The target is a DUF3990 domain-containing protein from Bacteroidales.

Target sequence: MKLYHGSNIIIEQIDLSKCKPYKDFGQGFYLTEIKEQVEQMARRTSAIYGGEAVVTEFEFDETALKTLSVKTFEDPNEEWALFVMANRSRKNMQPTHSFDIVIGPVADDTIATLFRNFDDGIIDLQMLVNGLKYKKVSSQYFFHSAKAIKYLHRI

Starting minibinder sequence: DYEDELAELFKDDPELYSLYKRVLRLAKKSKNKKVKKAFKRFIRDLDYQFVNPDSSIGSSYVPDKKTIVLTPNAKKIARKELRSFIRYLLKNQ

Nothing here has been measured: every structure and every effect on binding is a computed prediction.

The first candidate carries the binder mutations Val51Ala and Ser59Lys, which are predicted to weaken affinity greatly. In the parent sequence, meaning the best design so far, Val51 in helix 3 makes a backbone hydrogen bond to target Lys20, and loop residue Ser59 hydrogen-bonds to the backbone of target Gly6. The candidate has no reliably placed complex. Lysine may be too long for the serine's site, but the two effects cannot be separated, and neither mutation is kept.

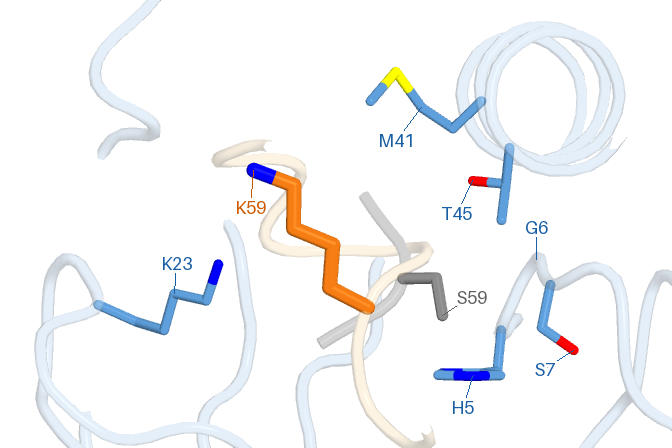
Ser59Lys near target Gly6, Lys23 and Thr45, with the old side chain gray, the new one orange and target residues blue. Here and below, any dashes link polar atoms that lie close in one sampled model; the description keeps to bonds found in a majority of the models.

With Pro53Val and Ile57Pro in the binder loop, predicted affinity about matches that of the parent sequence. Pro53 rests against target Arg44; valine keeps that contact, adds a backbone hydrogen bond to it and reaches target Ile48 and Tyr49. Proline at 57 lies against target Val106, as isoleucine does. Binder Thr71 loses its packing on target Ile48, which may offset the additions. Neither mutation is kept.

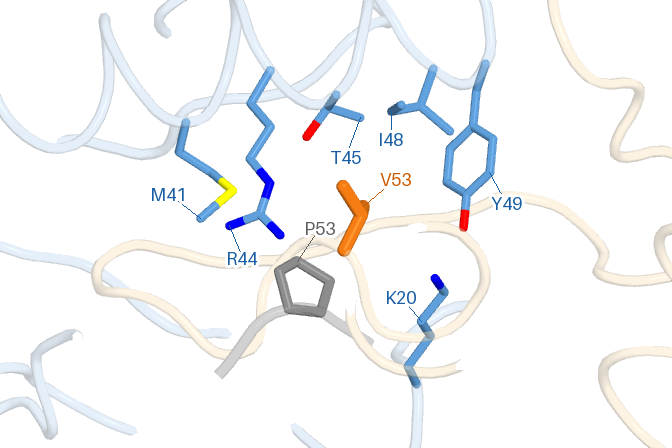
Pro53Val with target Arg44, Ile48 and Tyr49.

What happens to predicted binding with Phe50Leu is that it drops sharply. Binder Phe50, in helix 3, makes a backbone hydrogen bond to target Tyr49, and with leucine no dependable binding arrangement emerges. Leucine has the same backbone, so that bond does not explain the result. The ring may help hold this end of the helix in shape. Phe50 stays.

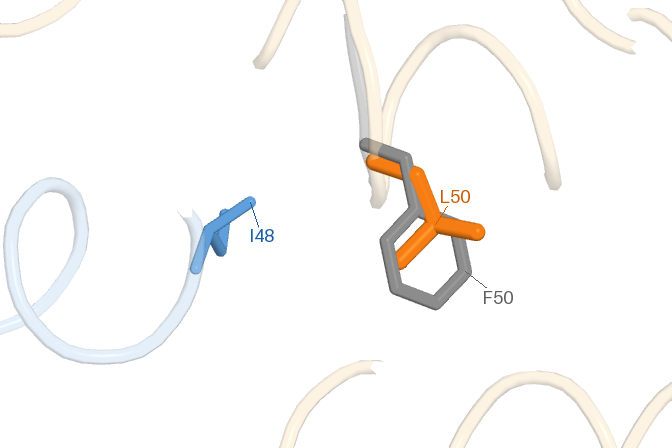
Phe50Leu beside target Ile48.

Pro53Val alone makes modelled binding essentially no different. Valine again extends the binder's contact from target Arg44 to Ile48 and Tyr49. Either compact, nonpolar side chain seems to suit this patch, and the parent sequence keeps its proline.

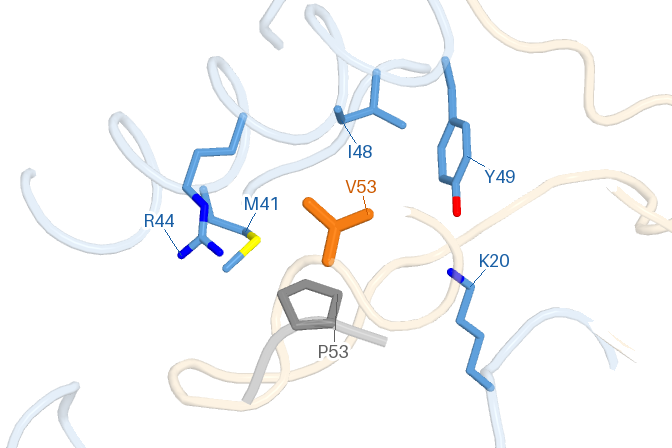
Pro53Val among target Met41, Arg44, Ile48 and Tyr49.

Versus the parent sequence, the candidate with Asp1Arg and Lys65Asp is predicted to bind about equally well. Binder residue 1 only grazes target Arg90 with either charge, and loop residue 65 has no lasting contact in either form. Both charge reversals are probably too peripheral to matter, and neither is carried forward.

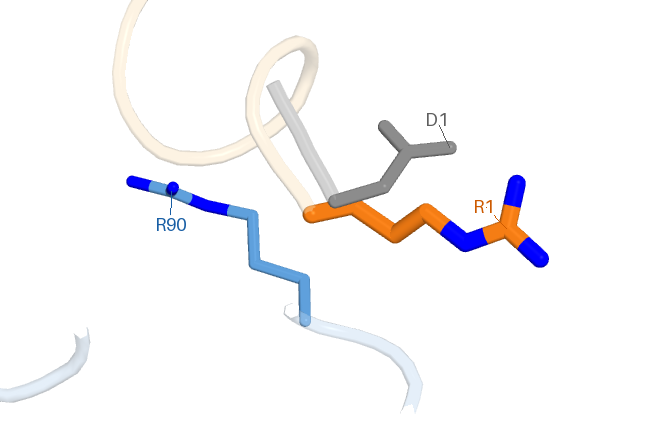
Asp1Arg near target Arg90.

Asp54Glu leaves predicted affinity about as it is. Binder Asp54, in the loop, has no regular partner, whereas the longer glutamate forms a salt bridge with target Arg88. Binder Ile57 also gains packing on target Val38, and binder Ser59 a hydrogen bond to target Lys23. Water competes for exposed polar groups, which may be why the additions bring no net gain. The mutation is dropped.

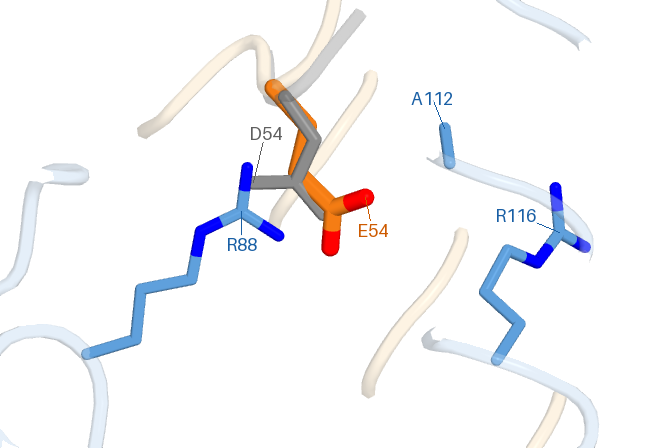
Asp54Glu with target Arg88, Ala112 and Arg116.

With Glu5Asp in binder helix 1, computed affinity is level with the parent sequence. The shorter acid preserves the salt bridge to target Arg90, so reach appears not to be critical here. Binder Ile57 again picks up target Val38 without evident benefit. Glu5 is retained.

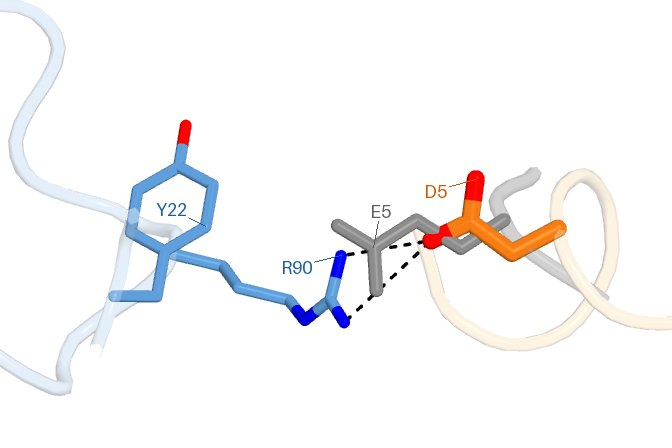
Glu5Asp with target Tyr22 and Arg90.

Under Asp64Ile, predicted binding stays put. The aspartate in the binder loop has no persistent partner, and isoleucine only brushes target Lys18, so it has little surface to bury. Binder Pro63 and Thr71 lose their packing on target Ile9 and Ile48, respectively, at no apparent cost. The parent sequence stands.

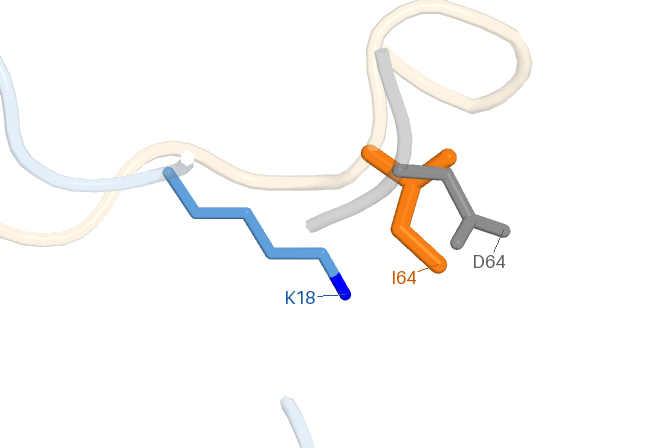
Asp64Ile near target Lys18.

Lys65Gln makes no appreciable difference to modelled binding. Where the binder's lysine has no stable contact, glutamine hydrogen-bonds to the backbone of target Ser17 and Lys18 and lies against Lys18. Lysine, aspartate and glutamine all appear acceptable, suggesting that this position contributes little. The mutation is not kept.

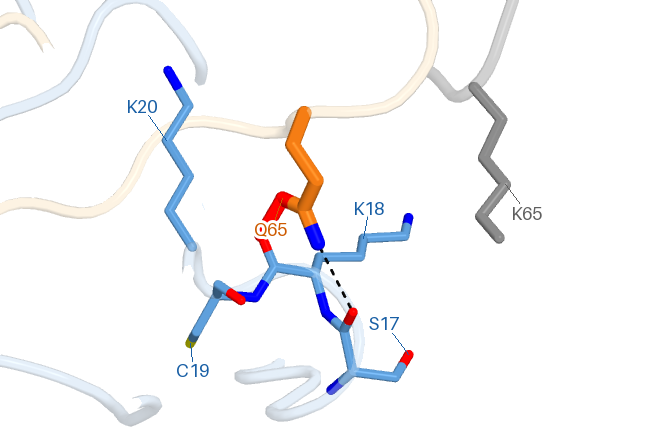
Lys65Gln with target Ser17 to Lys20, the old binder overlaid on the new pose.

Versus the parent sequence, the Ser55Pro candidate is predicted to be the stronger binder. The loop serine only skims target Arg44, Ala107, Asp109 and Ala112. Proline sits differently, making a backbone-to-backbone hydrogen bond with target Asp24 and packing against target Arg88, although binder Thr71 loses its packing on target Ile48. Proline restricts backbone rotation and plausibly holds the loop in a shape that fits. This candidate becomes the parent sequence.

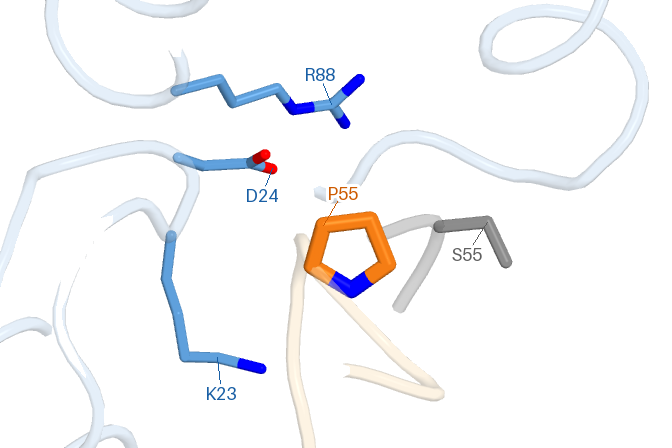
Ser55Pro with target Lys23, Asp24 and Arg88, the old binder overlaid on the new pose.

The pair Ser56Leu and Ile57Ser weakens predicted affinity. In the new parent sequence, binder Ser56 hydrogen-bonds to target Asp24 and the backbone of Ala107, while binder Ile57 nestles against target Thr32, Val106 and Gln140, with a backbone hydrogen bond to Gln140. Leucine gives up the serine's bonds and lies along target Val106 to Asp108. The new serine moves to target Arg44 and Thr45, and binder Pro55 leaves target Arg88. Swapping the polar and nonpolar roles seems to displace the loop, though either mutation could be responsible. Both are discarded.

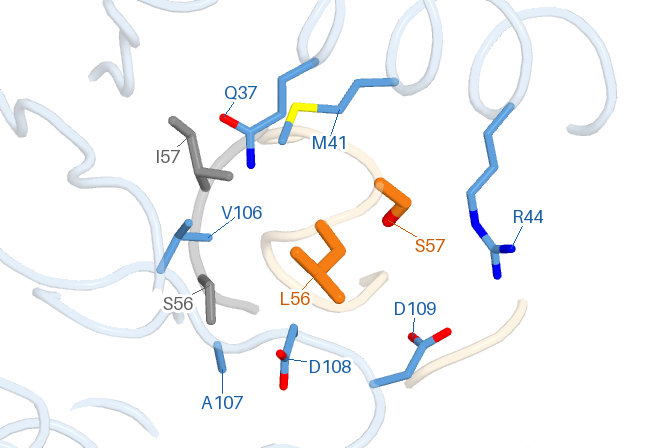
Ser56Leu and Ile57Ser with target Met41, Arg44 and Val106 to Asp109, the old binder overlaid on the new pose.

With Asn52Asp, computed affinity falls below that of the parent sequence. The binder's loop asparagine lightly touches target Lys20 to Lys23, whereas aspartate forms salt bridges with target Lys23 and Arg90. However, binder Ser60 loses its backbone pairing with target Lys20, binder Pro55 comes off target Arg88, and binder Ser59 comes off target Thr45. The charge pairs may form at the expense of the loop's wider fit. Asn52 stays.

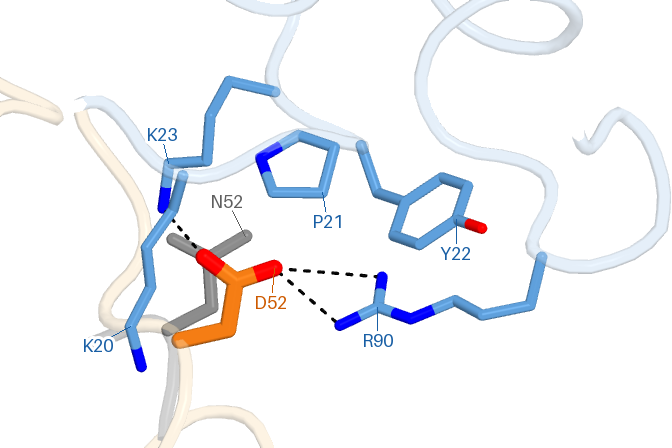
Asn52Asp with target Lys20 to Lys23 and Arg90.

What happens to predicted binding with Lys21Gln and Asp54Gly is that it rises greatly. Binder residue 21, in helix 2, has no sustained target contact in either form. Binder Asp54 by now packs on target Met41 and makes a backbone hydrogen bond to target Lys23; glycine merely grazes Lys23, Arg44, Arg88 and Asp109 of the target.

In binder helix 3, Tyr48 gains a hydrogen bond to target Asp109 and Arg41 one to target Asn117, though Arg41 also nears the like charge of target Arg116. The binder loop gives up contacts from Pro55 to target Arg88, Ser59 to target Thr45 and Tyr61 to target Gln13. Glycine may permit a better turn or spare the cost of burying an acid, but it is not tested apart from Lys21Gln. Both mutations enter the parent sequence.

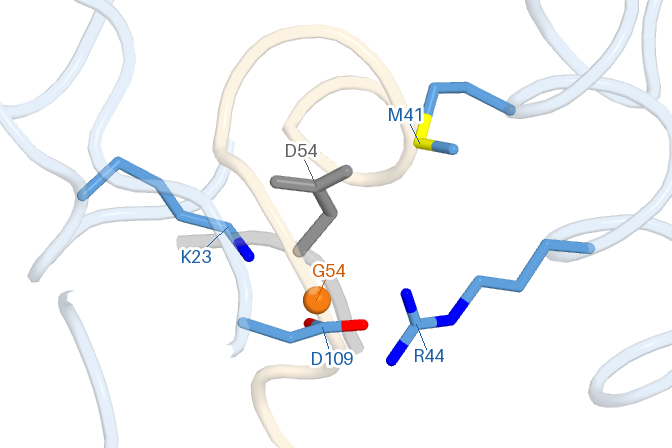
Asp54Gly with target Lys23, Met41, Arg44 and Asp109.

Arg44Asn with Asn52Trp makes modelled binding weaker. Binder Arg44, in helix 3, forms salt bridges with target Asp119 and Asp120, while the short, neutral asparagine scarcely reaches target Arg116. Binder Asn52 now hydrogen-bonds to target Lys23 and the backbone of Tyr22; tryptophan instead leans on target Lys20 and Pro21. Binder Pro53 and Ser60 also lose contacts with target Lys23. Either loss of polar partners could account for the decline, and neither mutation is kept.

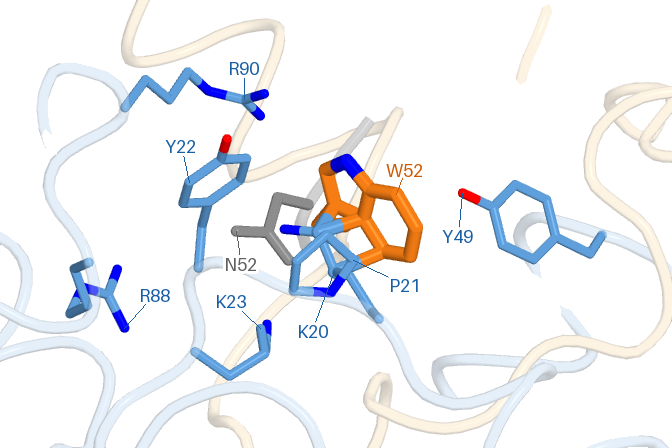
Asn52Trp with target Lys20 to Lys23, Tyr49 and Arg90.

Versus the parent sequence, the candidate with Arg44Tyr and Leu70Tyr is predicted to bind far more weakly. No trustworthy complex is obtained, so the new contacts are unknown. Tyrosine cannot reproduce the salt bridges from binder Arg44 to target Asp119 and Asp120, and it may be too bulky where the binder's loop residue Leu70 meets target Tyr49. The effects are not separable, and both mutations are dropped.

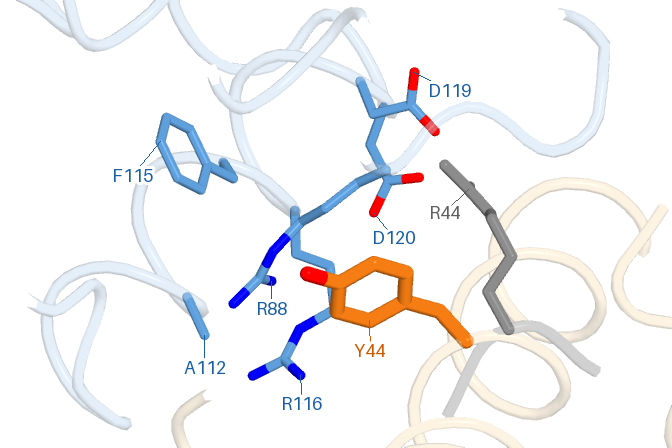
Arg44Tyr with target Arg116, Asp119 and Asp120.

Ser56Tyr greatly weakens predicted affinity. In this parent sequence, binder Ser56 is tucked against target Lys23, Asp24 and Tyr30, hydrogen-bonding to Arg88 and to both the side chain and backbone of Asp24. Tyrosine leaves that site and rests on target Asp108. Binder Pro55 and Ile57 lose target Met41, and binder Gly58 loses its backbone bond to target Thr45. As with leucine, the site appears too tight for the larger residue, even one with a hydroxyl. Ser56 stays.

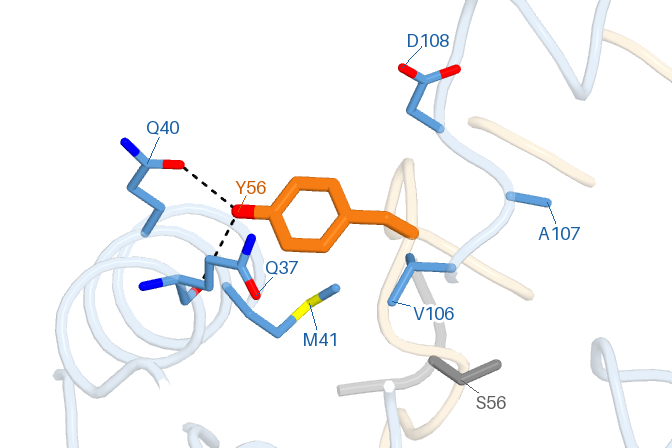
Ser56Tyr with target Met41 and Val106 to Asp108, the old binder overlaid on the new pose.

With Pro53Asp, computed affinity is far below that of the parent sequence. Binder Pro53 packs against target Ile48 and Tyr49 and makes a backbone hydrogen bond to target Lys23. Aspartate keeps only Tyr49, while the backbone bond passes to binder Asn52. Since valine is tolerated in the starting design, the likelier problem is a charge against a nonpolar patch, rather than loss of the proline ring. The mutation is not kept.

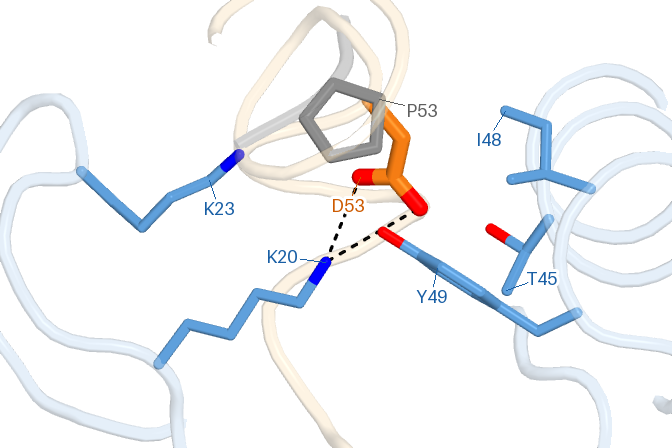
Pro53Asp with target Lys23, Ile48 and Tyr49.

The best design overall carries Lys21Gln, Asp54Gly and Ser55Pro. It is predicted to bind far more strongly than the starting design, with a confidently modelled interface.

Final binder sequence: DYEDELAELFKDDPELYSLYQRVLRLAKKSKNKKVKKAFKRFIRDLDYQFVNPGPSIGSSYVPDKKTIVLTPNAKKIARKELRSFIRYLLKNQ

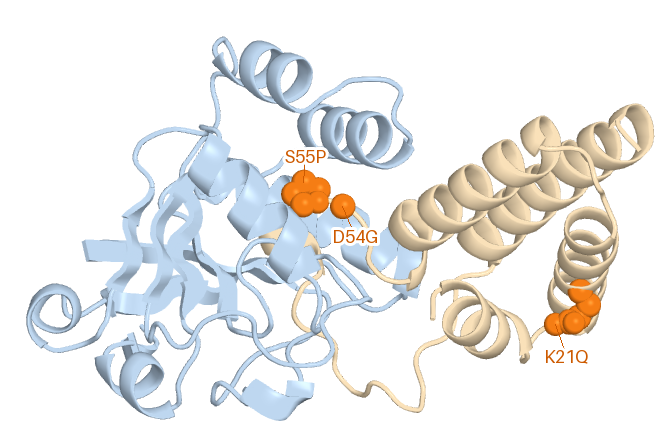
The whole final complex, with the target pale blue, the binder pale orange and side chains that differ from the start as orange spheres.

The predictions favor a closely fitted loop across binder positions 52 to 63. They prefer neutral asparagine at 52, a compact nonpolar residue at 53, proline at 55 and a small hydrogen-bonding serine at 56 for target Asp24 and Arg88. Glycine at 54 is favored in company with Gln21, and isoleucine at 57 covers target Met41 and Val106. Further along, binder Ser60 and Val62 pair with the target backbone at Lys20 and Lys18, and binder Tyr61 sits among target His5, Ile9, Ile11 and Phe29, although these positions are not varied.

Around the loop, the favored design keeps Phe50, places binder Ile68, Leu70, Thr71 and Ala74 against target Ile48 and Tyr49, and matches the target's charges. Binder Arg41 and Arg44 meet the acidic patch at target Asp119 and Asp120, binder Asp45 meets target Arg116, and binder acids at 5 and 47 meet target Arg90.

The predictions argue against bulk at binder position 56, aspartate at 52 or 53, and leucine at 50. Replacing binder Arg44, Val51, Ser59 or Leu70 also looks risky, though that evidence comes only from paired mutations. The changes tried at binder positions 1, 5, 64 and 65 offer little, and an added salt bridge is no guarantee of stronger predicted binding: the fit of the whole loop appears to matter more.